# Reading a Binding Site: A Nanobody Against the CbI Regulator

## The chemical problem

The target is CbI, a bacterial LysR-family regulator of the alkanesulfonate utilization operon. The stretch used here is mostly helical, and the site on it mixes two characters. Oily residues (Phe3, Leu6, Leu44, Ile46, Leu66, Ile69, Ile73) offer surfaces to cover, while charged ones (Glu43, Glu61, Lys64, Arg72, Glu76) sit among them. A binder must cover the oil without stranding a charge or crowding a neighbor.

Target sequence: MNFQQLKIIREAARQDYNLTEVANMLYTSQSGVSRHIRELEEELGIEIFIRRGKRLLGMTEPGKALLSIAERILNEAQ

The binder is a nanobody, a single antibody domain that makes contact mainly through three loops, CDR1 to CDR3. Numbering simply runs along each chain as shown.

Starting nanobody: QVQLVESGGGVVQTGDSLMLSCTVSGHTSGILMMGWFRQTPRKQREFVAAIIVFDGRIIYGNSVKGRFTVSRDNAKNMVYLRMNSLKPEDTAVYFCAVLRKQLDDSGSLRVYRYWGQGTQVTVSS

The two are predicted to dock like this:
Amino acid sequence: MNFQQLKIIREAARQDYNLTEVANMLYTSQSGVSRHIRELEEELGIEIFIRRGKRLLGMTEPGKALLSIAERILNEAQ
Amino acid sequence: QVQLVESGGGVVQTGDSLMLSCTVSGHTSGILMMGWFRQTPRKQREFVAAIIVFDGRIIYGNSVKGRFTVSRDNAKNMVYLRMNSLKPEDTAVYFCAVLRKQLDDSGSLRVYRYWGQGTQVTVSS
Repeated sequence: MNFQQLKIIREAARQDYNLTEVANMLYTSQSGVSRHIRELEEELGIEIFIRRGKRLLGMTEPGKALLSIAERILNEAQ
Repeated sequence: QVQLVESGGGVVQTGDSLMLSCTVSGHTSGILMMGWFRQTPRKQREFVAAIIVFDGRIIYGNSVKGRFTVSRDNAKNMVYLRMNSLKPEDTAVYFCAVLRKQLDDSGSLRVYRYWGQGTQVTVSS
């Protein structure tokens, strides 16, 4: 899990799970954001986000734990 | 780099309690989260419980909330899972897991996930 993936987790929570807005805020494509999320969930072996089809609705409990970690790491890097 | 060894698995009856332990050794600086997952042959790996190291917050999976307790011994780098009121649905291989921050070869900060080999818990009817 790298800094870009940490930023994507944090930004998803900030943008109410709208991946188009996440991509806009991070200066990248929506398809790239979606790929990073899938790769991260596969790497960790957990679901981070609650889904209905392709739409993200919120975070799972392990997803909320990762959000706390991402916020801590990204704030320390500033 | 990080080594995880689970113990305490076994065969028990419905309603019994069991305690799993995990010894975390090797490069243990930078651990962010310590916890437990479980796996059955028919399902994806399921989150059970974790401790967030920097604030001590504990997170439980919905299926085990109120029945399982996670704890740690900071001095010994150990994490425990106490499982009460066990059900046949709790039958699985239980894995200890950690997330650790560390620098990669280019000097960039990354977070890595480590697994143990797992311990079998079987709950009979």

In the starting model, CDR1 and CDR2 lie largely over the target's Ala65 to Ile73 stretch, and CDR3 reaches toward the target's first residues and Glu43 to Leu44. Structures and rankings alike come from a computer model; nothing here was measured in a laboratory.

Each candidate below changes the incumbent, the best design so far. Try answering each question before reading on.

## I52V with L99D

What happens when CDR2 Ile52 becomes the slightly smaller Val, and CDR3 Leu99 becomes the acidic Asp?

Prediction: the candidate ranks far lower, and the incumbent stays. In the incumbent, Ile52 rests on target Ala65, and Leu99 lies loosely near target Leu66 and Ile69. The model finds no trustworthy pose for the candidate. A plausible inference is that a negative charge suits those oily neighbors poorly, but the two substitutions are not separated.

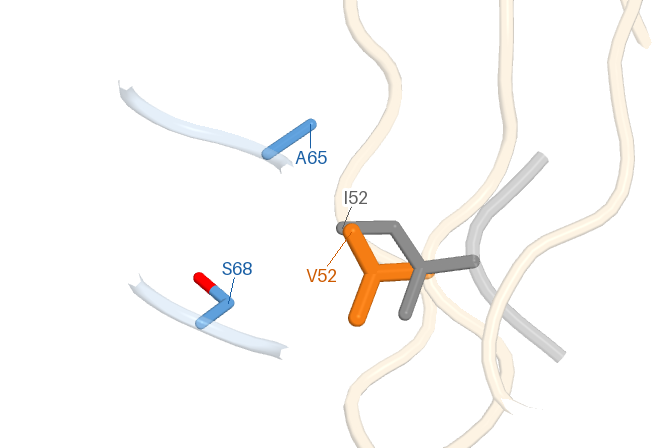
Close-up of I52V near target Ala65 and Ser68, with the old side chain gray, the new one orange and the target's residues blue. Only one of the repeated predictions is pictured each time, with dashes for its possible hydrogen bonds; the description keeps to bonds found in a majority of the models.

## L32F

CDR1 Leu32 becomes Phe, trading a branched oily side chain for a larger aromatic ring. Does the extra surface pay?

Prediction: this one comes out behind, so Leu32 is kept. Phe32 still covers target Ile69 and Ile73, as Leu32 does, but the whole pose shifts. Binder Phe47 trades target Pro62 for Leu44, Ile52 adds Ile69, and Arg57 gains a hydrogen bond to the backbone of Lys64. Meanwhile Phe37 loses Ile46 and Ile59 loses Glu61. The larger ring probably fits only by displacing its surroundings.

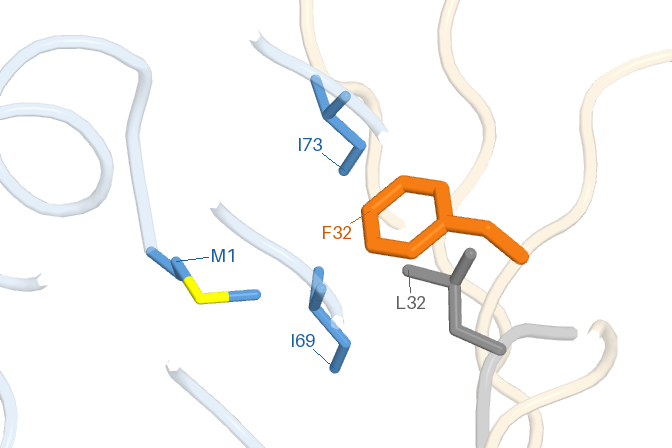
Close-up of L32F with target residues Met1, Ile69 and Ile73.

## I52L

CDR2 Ile52 becomes Leu, an oily residue of the same size but different branching. Is that enough to matter?

Prediction: the candidate ranks about level with the incumbent, which is retained. Both side chains rest on target Ala65. Similar size and oiliness probably explain why so little changes.

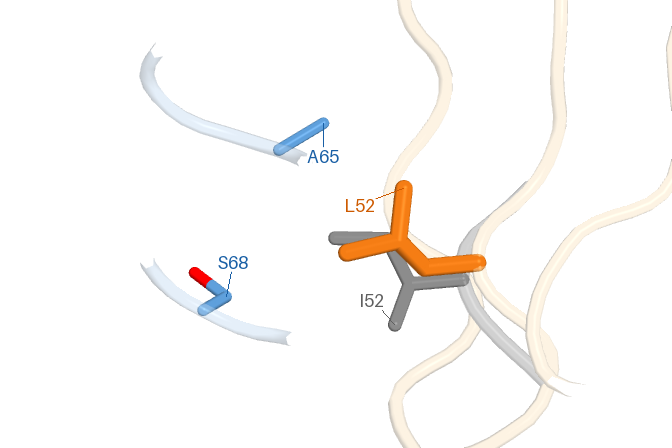
Close-up of I52L with target residues Ala65 and Ser68.

## M33R, F54I and R110S

Three substitutions arrive together: CDR1 Met33 becomes the charged Arg, CDR2 Phe54 becomes the smaller Ile, and CDR3 Arg110 becomes the short, neutral Ser. Can the interface absorb them?

Prediction: it is expected to be a far weaker binder, and none of the three is carried forward. The incumbent's Met33 covers target Ile69, its Phe54 spreads over Ser68, Ile69 and Arg72, and its Arg110 has only slight contact with Met1 and Asn2. No dependable pose emerges for the candidate. A positive charge against Ile69 is one likely problem, though the trial cannot say which change matters most.

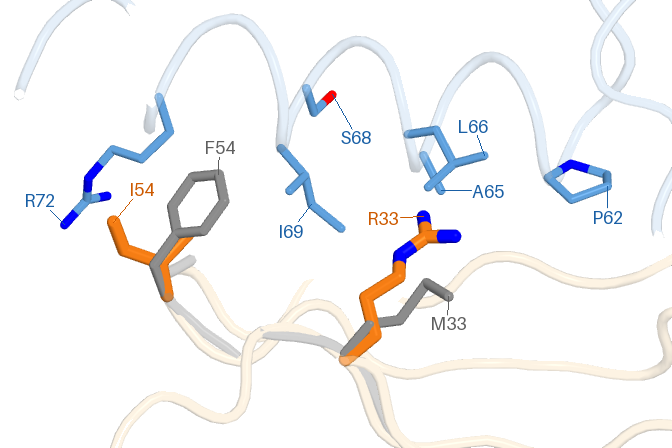
Close-up of M33R and F54I, laid onto the earlier design's pose, with target residues Pro62, Ala65, Leu66, Ser68, Ile69 and Arg72.

## L32M with F54R

CDR1 Leu32 becomes the flexible, oily Met, while CDR2 Phe54 becomes the positively charged Arg. How does the pair fare?

Prediction: far lower in the ranking, leaving the incumbent in place. Leu32 had covered target Ile69 and Ile73, and Phe54 had covered Ser68, Ile69 and Arg72. The model cannot place the candidate reliably. Arg54 would bring a positive charge toward the target's own Arg72, so repulsion is a reasonable suspicion, but L32M is not tested apart from it.

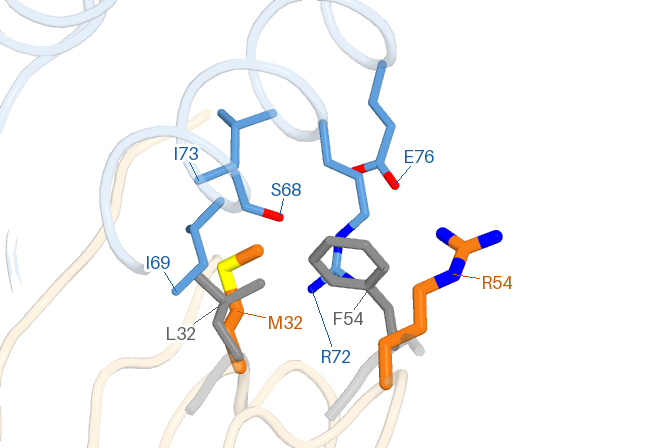
Close-up of F54R and L32M with target residues Ser68, Ile69, Arg72, Ile73 and Glu76.

## V111Y with R113N

Both changes fall in CDR3. Val111 becomes the bulky aromatic Tyr, and Arg113 becomes the shorter, uncharged Asn. Does the loop keep its hold?

Prediction: the candidate is predicted to bind more weakly, and the incumbent stands. Val111 pairs backbone to backbone with target Met1 and also covers it with its side chain. Arg113 uses its side chain to hydrogen-bond to the backbone of Glu43, and lies against Glu43 and Leu44. The candidate's pose is too uncertain to show what replaces these contacts. Tyr's added bulk may be hard to fit beside Met1, but R113N could equally contribute.

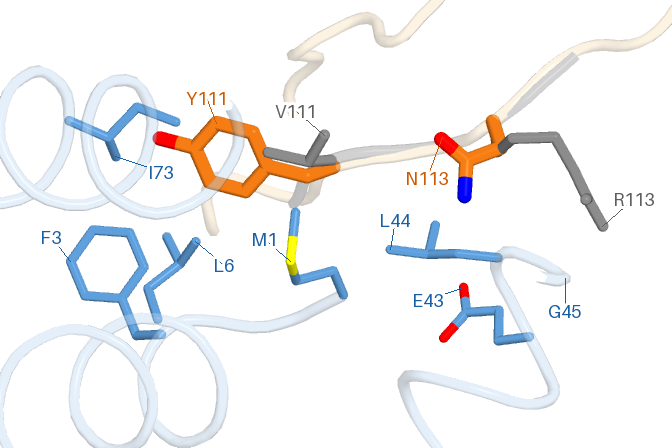
Close-up of V111Y and R113N, laid onto the earlier design's pose, with target residues Met1, Phe3, Leu6, Glu43, Leu44, Gly45 and Ile73.

## F54N with R57H

In CDR2, Phe54 becomes the small, polar Asn and Arg57 becomes His. Can polar groups serve here?

Prediction: the candidate falls far behind, and neither substitution is kept. The incumbent's Phe54 covers target Ser68, Ile69 and Arg72, while Arg57 hydrogen-bonds to Ser68. The candidate has no pose worth trusting. Asn offers far less oily surface than Phe, which probably hurts, although the share owed to R57H is unknown.

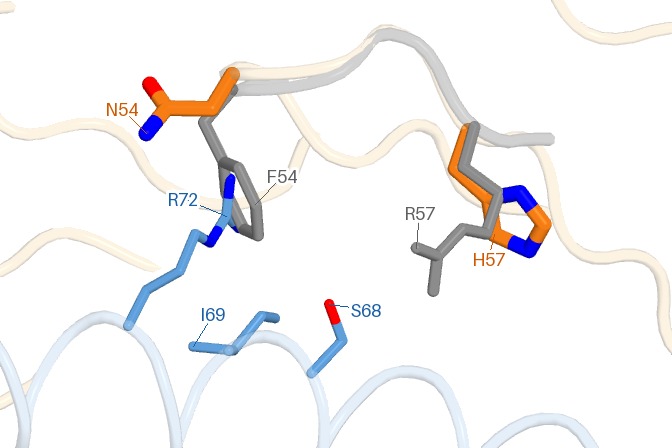
Close-up of F54N and R57H with target residues Ser68, Ile69 and Arg72.

## R113Q

CDR3 Arg113 becomes Gln: still polar, but uncharged and somewhat shorter. Is the charge worth having?

Prediction: the candidate ranks higher and becomes the incumbent, so Gln113 is carried forward. Arg113 hydrogen-bonded to the backbone of target Glu43 and lay against Glu43 and Leu44; Gln113 keeps only Leu44. By contacts alone this looks like a loss, so they do not explain the gain.

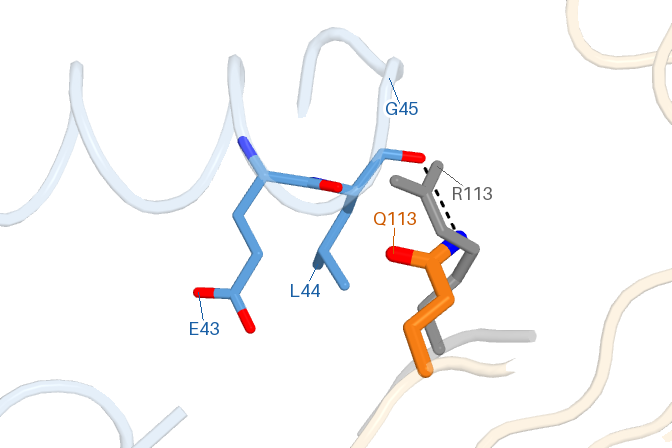
Close-up of R113Q with target residues Glu43, Leu44 and Gly45.

## L32Q with L109I

CDR1 Leu32 becomes the polar Gln, and CDR3 Leu109 becomes Ile, its equally oily isomer. What does the pair do?

Prediction: it comes out ahead, and both changes join the incumbent. Leu32 had lain on target Ile69; Gln32 reaches both Ile69 and Ile73. Ile109 keeps the contacts Leu109 had with Phe3 and Ile73, and binder Lys101 now also touches Ile73. Fuller coverage of Ile73 may help, but the credit cannot be divided between the two.

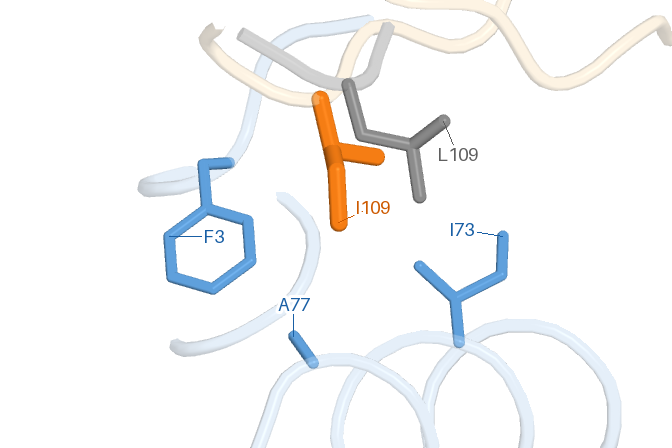
Close-up of L109I with target residues Phe3, Ile73 and Ala77.

## Q32L with R57T

Position 32 returns to Leu, and CDR2 Arg57 becomes the short, neutral Thr. Does the incumbent tolerate this?

Prediction: the candidate ranks far lower and is set aside. Gln32 had covered target Ile69 and Ile73, and Arg57 had hydrogen-bonded to Ser68. No convincing pose replaces that arrangement. Thr is much shorter than Arg and lacks its charge, so it is probably a poor stand-in, but the return to Leu32 is tested only alongside it.

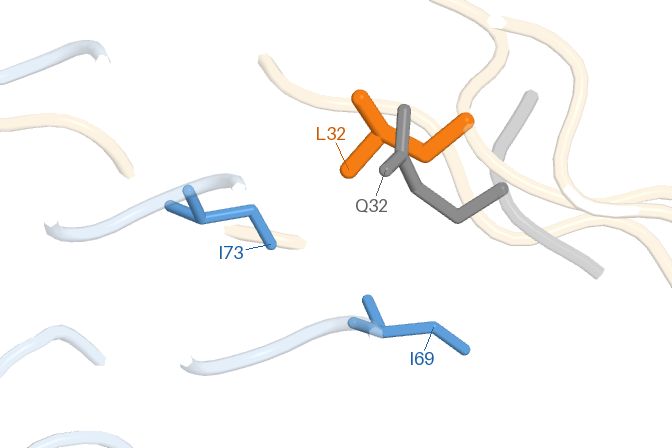
Close-up of Q32L with target residues Ile69 and Ile73.

## L99Y with R110S

Two CDR3 changes: Leu99 becomes the larger, aromatic Tyr, and Arg110 becomes the small Ser. Does more surface at one position outweigh less at the other?

Prediction: the candidate is expected to be a weaker binder, and the incumbent remains. Tyr99 turns a loose contact with target Leu44 and Leu66 into a firm one. Arg110 had lain against Asn2, whereas Ser110 makes only light contact with Met1, Asn2 and Phe3. Elsewhere, binder Phe54 loses target Ile69. That lost oily contact may outweigh the gain at 99, though the pair leaves the cause open.

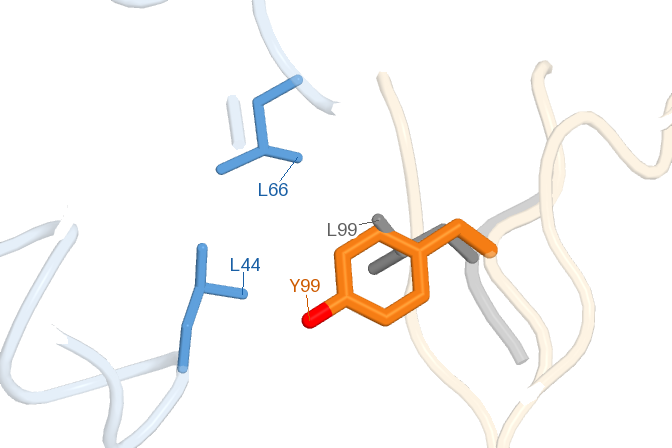
Close-up of L99Y with target residues Leu44 and Leu66.

## Q113R

CDR3 Gln113 goes back to Arg, alone. Does the charge do better in the updated design?

Prediction: no, this comes out behind, and Gln113 stays. Gln113 lies against target Leu44; Arg113 gives that up for a hydrogen bond from its side chain to the backbone of Glu43. The earlier swap gives the same preference from the other direction. A neutral side chain may simply suit the place beside Leu44 better.

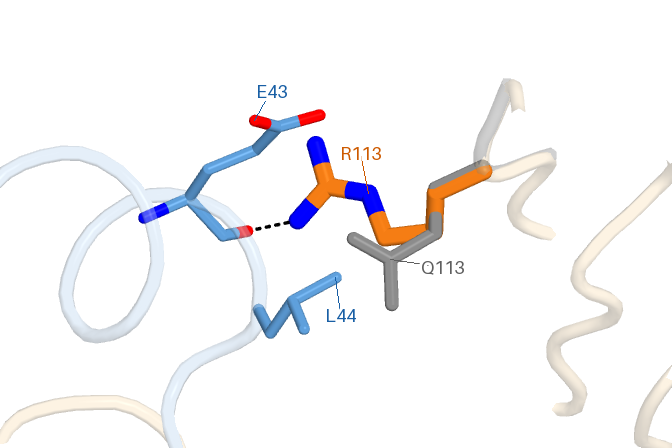
Close-up of Q113R with target residues Glu43 and Leu44.

## F54N with R110Y

CDR2 Phe54 again becomes Asn, now with CDR3 Arg110 changed to the aromatic Tyr. Does the new partner alter the picture?

Prediction: the candidate is predicted to bind far more weakly, and both substitutions are dropped. Phe54 had covered target Ser68, Ile69 and Arg72, and Arg110 had lain on Asn2. The model offers no reliable pose. F54N has now fared badly with two different partners, which fits a need for oily surface at 54 without proving it.

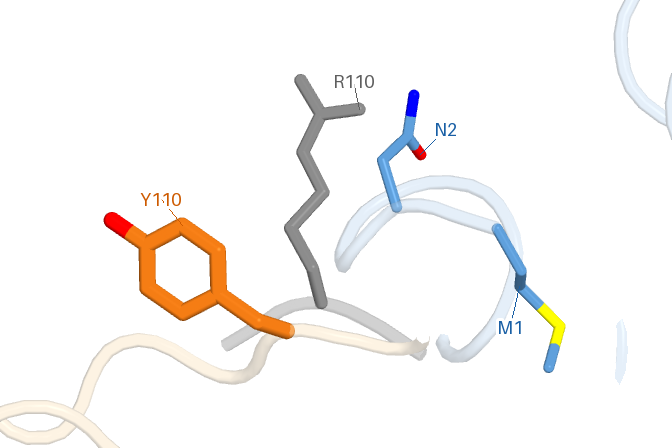
Close-up of R110Y, laid onto the earlier design's pose, with target residues Met1 and Asn2.

## I52V, I58E and R110V

In CDR2, Ile52 becomes the smaller Val and Ile58 becomes the acidic Glu. In CDR3, Arg110 becomes the oily Val. Where does this trio land?

Prediction: it ranks higher, and all three changes enter the incumbent. Ile52 had rested on target Ala65; Val52 touches Ala65 and Ile69 only lightly. Position 58 has no lasting contact with the target before or after. Arg110 had lain on Asn2, while Val110 makes just light contact with Met1 and Asn2. These contacts loosen if anything, so they leave the improvement unexplained.

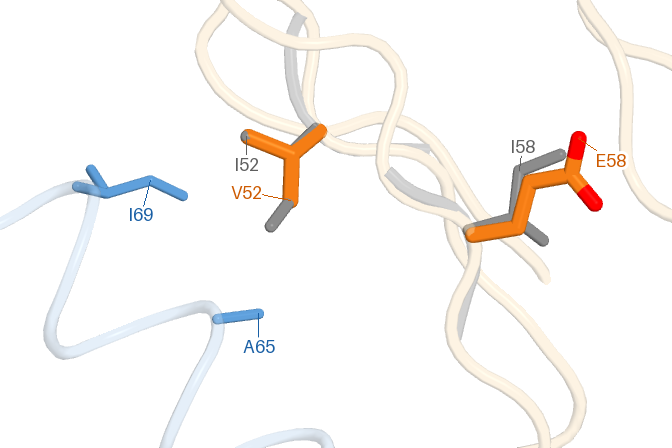
Close-up of I52V and I58E with target residues Ala65 and Ile69.

## Q113F

CDR3 Gln113 becomes Phe, exchanging a polar side chain for an aromatic one. Would oil beside oil do better?

Prediction: the candidate drops far down the ranking, and Gln113 is retained. Both side chains lie against target Leu44, but Gln113 also hydrogen-bonds to that residue's backbone. Phe's side chain cannot form such a bond, and its loss is a likely part of the penalty.

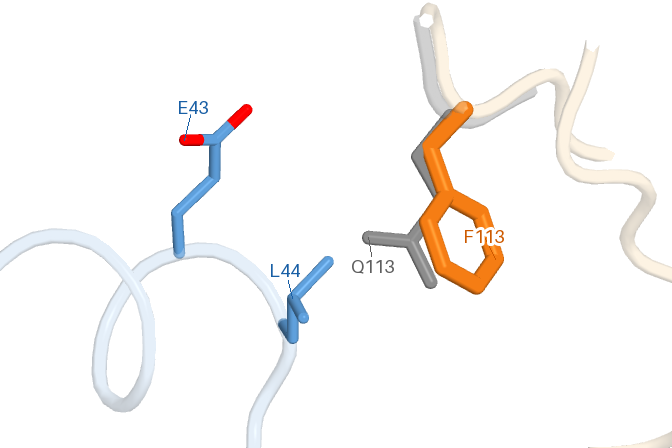
Close-up of Q113F with target residues Glu43 and Leu44.

## I59W

CDR2 Ile59 becomes Trp, the largest of the aromatic residues. Is there room, and is there a reward?

Prediction: the two designs rank about equally, so the incumbent keeps Ile59. Ile59 touches target Glu61, Pro62 and Ala65; Trp59 touches Glu61, Lys64 and Ala65. Binder Gln32 gains Ile73, while Arg57 loses its hydrogen bond to Ser68. Gains and losses seem roughly to cancel.

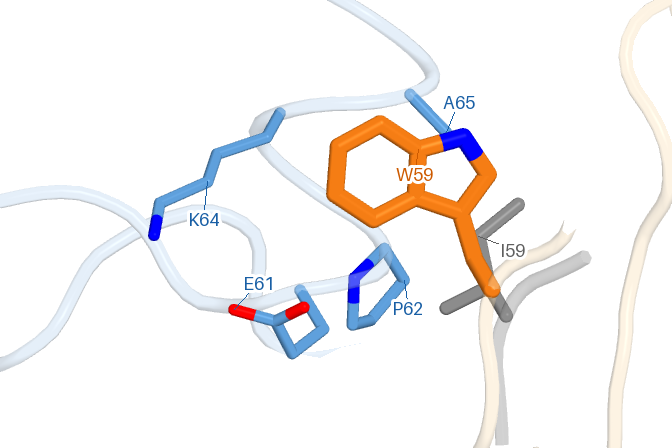
Close-up of I59W with target residues Glu61, Pro62, Lys64 and Ala65.

## I59V with Y112K

CDR2 Ile59 becomes the smaller Val, and CDR3 Tyr112 becomes the positively charged Lys. What follows?

Prediction: the candidate is expected to be a stronger binder and takes over as incumbent, with both changes carried forward. Val59 keeps target Glu61 and Pro62 but gives up Ala65. Position 112 has no lasting target contact either way. Around them, binder Phe37 gains Leu44, and Arg57 exchanges its bond with Ser68 for one to the backbone of Lys64 while also covering Ala65. The smaller Val may allow this resettling, but Y112K could also play a part.

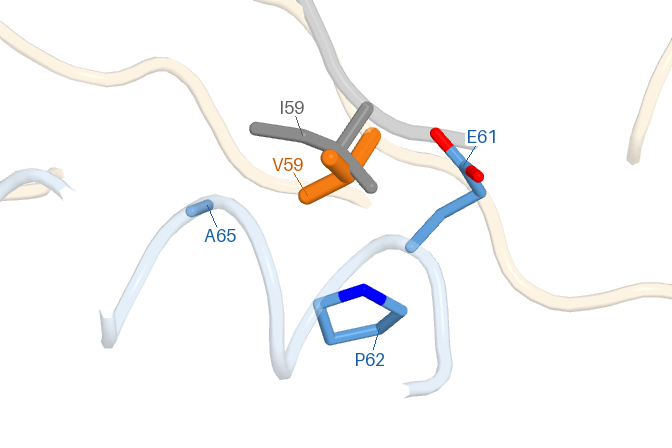
Close-up of I59V with target residues Glu61, Pro62 and Ala65.

## F54L, V59A and V111D

Phe54 becomes Leu and Val59 becomes the tiny Ala, both in CDR2, while CDR3 Val111 becomes the acidic Asp. Does the interface hold?

Prediction: the candidate ranks far lower, and the incumbent is unchanged. Phe54 had covered target Ser68, Ile69 and Arg72; Val59 had touched Glu61 and Pro62; Val111 had paired with the backbone of Met1 and covered Met1 and Leu6. The candidate's pose cannot be trusted. An acidic group facing Met1 and Leu6 is a probable liability, but three changes share the blame.

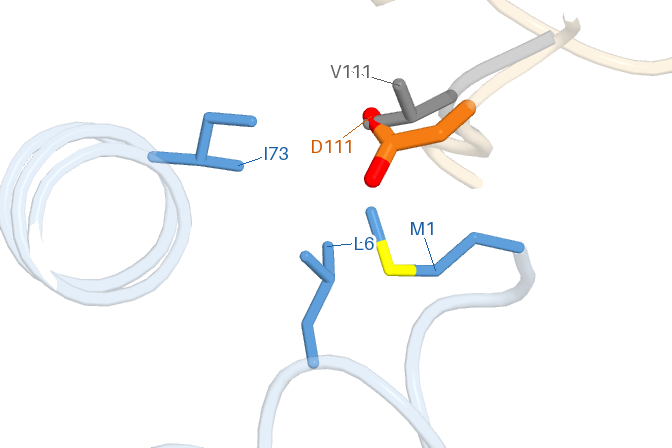
Close-up of V111D, laid onto the earlier design's pose, with target residues Met1, Leu6 and Ile73.

## Q32D, V59I and Q113R

CDR1 Gln32 becomes the acidic Asp, CDR2 Val59 returns to Ile, and CDR3 Gln113 returns to Arg. How does this mixture compare?

Prediction: it comes out far behind, and the incumbent stands. Asp32 still lies on target Ile69, and Ile59 recovers Ala65. Arg113 keeps Leu44 but moves its hydrogen bond from the backbone of Leu44 to that of Glu43. Elsewhere, Val52 loses Ile69, Arg57 loses the backbone of Lys64, and Val111 loses Leu6. Q113R ranked lower on its own earlier, so it may contribute here, but the size of this fall cannot be pinned on any one change.

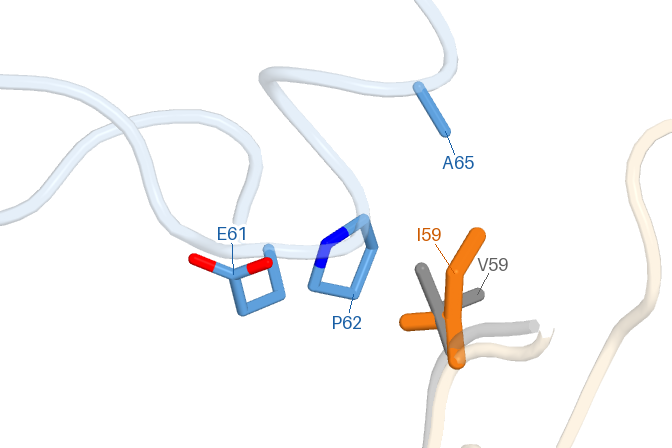
Close-up of V59I with target residues Glu61, Pro62 and Ala65.

## The design left standing

The overall best is the candidate that introduced I59V and Y112K. Relative to the start it carries L32Q, I52V, I58E, I59V, L109I, R110V, Y112K and R113Q, and it is predicted to bind far more tightly. The model is confident of its pose, though real binding remains unknown.

Final nanobody: QVQLVESGGGVVQTGDSLMLSCTVSGHTSGIQMMGWFRQTPRKQREFVAAIVVFDGREVYGNSVKGRFTVSRDNAKNMVYLRMNSLKPEDTAVYFCAVLRKQLDDSGSIVVKQYWGQGTQVTVSS

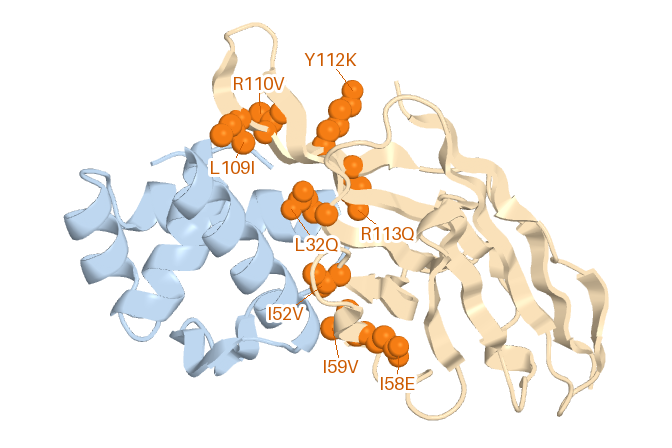
The whole final complex, with the target pale blue, the binder pale orange and the side chains that differ from the start as orange spheres.

## What this target wants from a binder

The predictions favor an oily core with a few well-placed polar groups. On the binder, Phe54 covers target Ser68, Ile69 and Arg72. Asn, Arg, Ile and Leu there all appear in candidates that rank far lower, always with other changes, so keeping Phe is the cautious choice. Met33 covers Ala65 and Ile69, and its only replacement, Arg, sits in a failing trio.

Position 52 favors a modest oily side chain: Leu alone matches Ile, and Val belongs to the final design. Position 59 accepts Ile, Val or Trp, with Val present in the best combination. At 109, Ile covers Phe3 and Ile73. Val111 suits Met1 and Leu6, while Tyr and Asp appear only in lower-ranked combinations.

The clearest polar lesson is at 113, where Gln outranks both Arg and Phe in single-change tests. In the final model it touches Leu44 and bonds to that residue's backbone. At 32, Gln belongs to the best design and Phe alone ranks lower; Asp is best treated with caution. Arg57 is worth keeping, since His and Thr appear only in far weaker candidates, though neither is tested alone. Lys101 forms a salt bridge with target Glu76, and framework Phe37 and Phe47 cover the Leu44 to Ile46 region, with Phe47 also on Pro62; none of these three is varied.

Avoid placing charge against the oily patch, or enlarging a side chain merely to gain contact. Contact tallies can mislead: R113Q ranks higher with fewer contacts, and the gains that include I58E and Y112K involve positions without lasting target contact. Single-change tests are the surest way to resolve what the combinations leave open.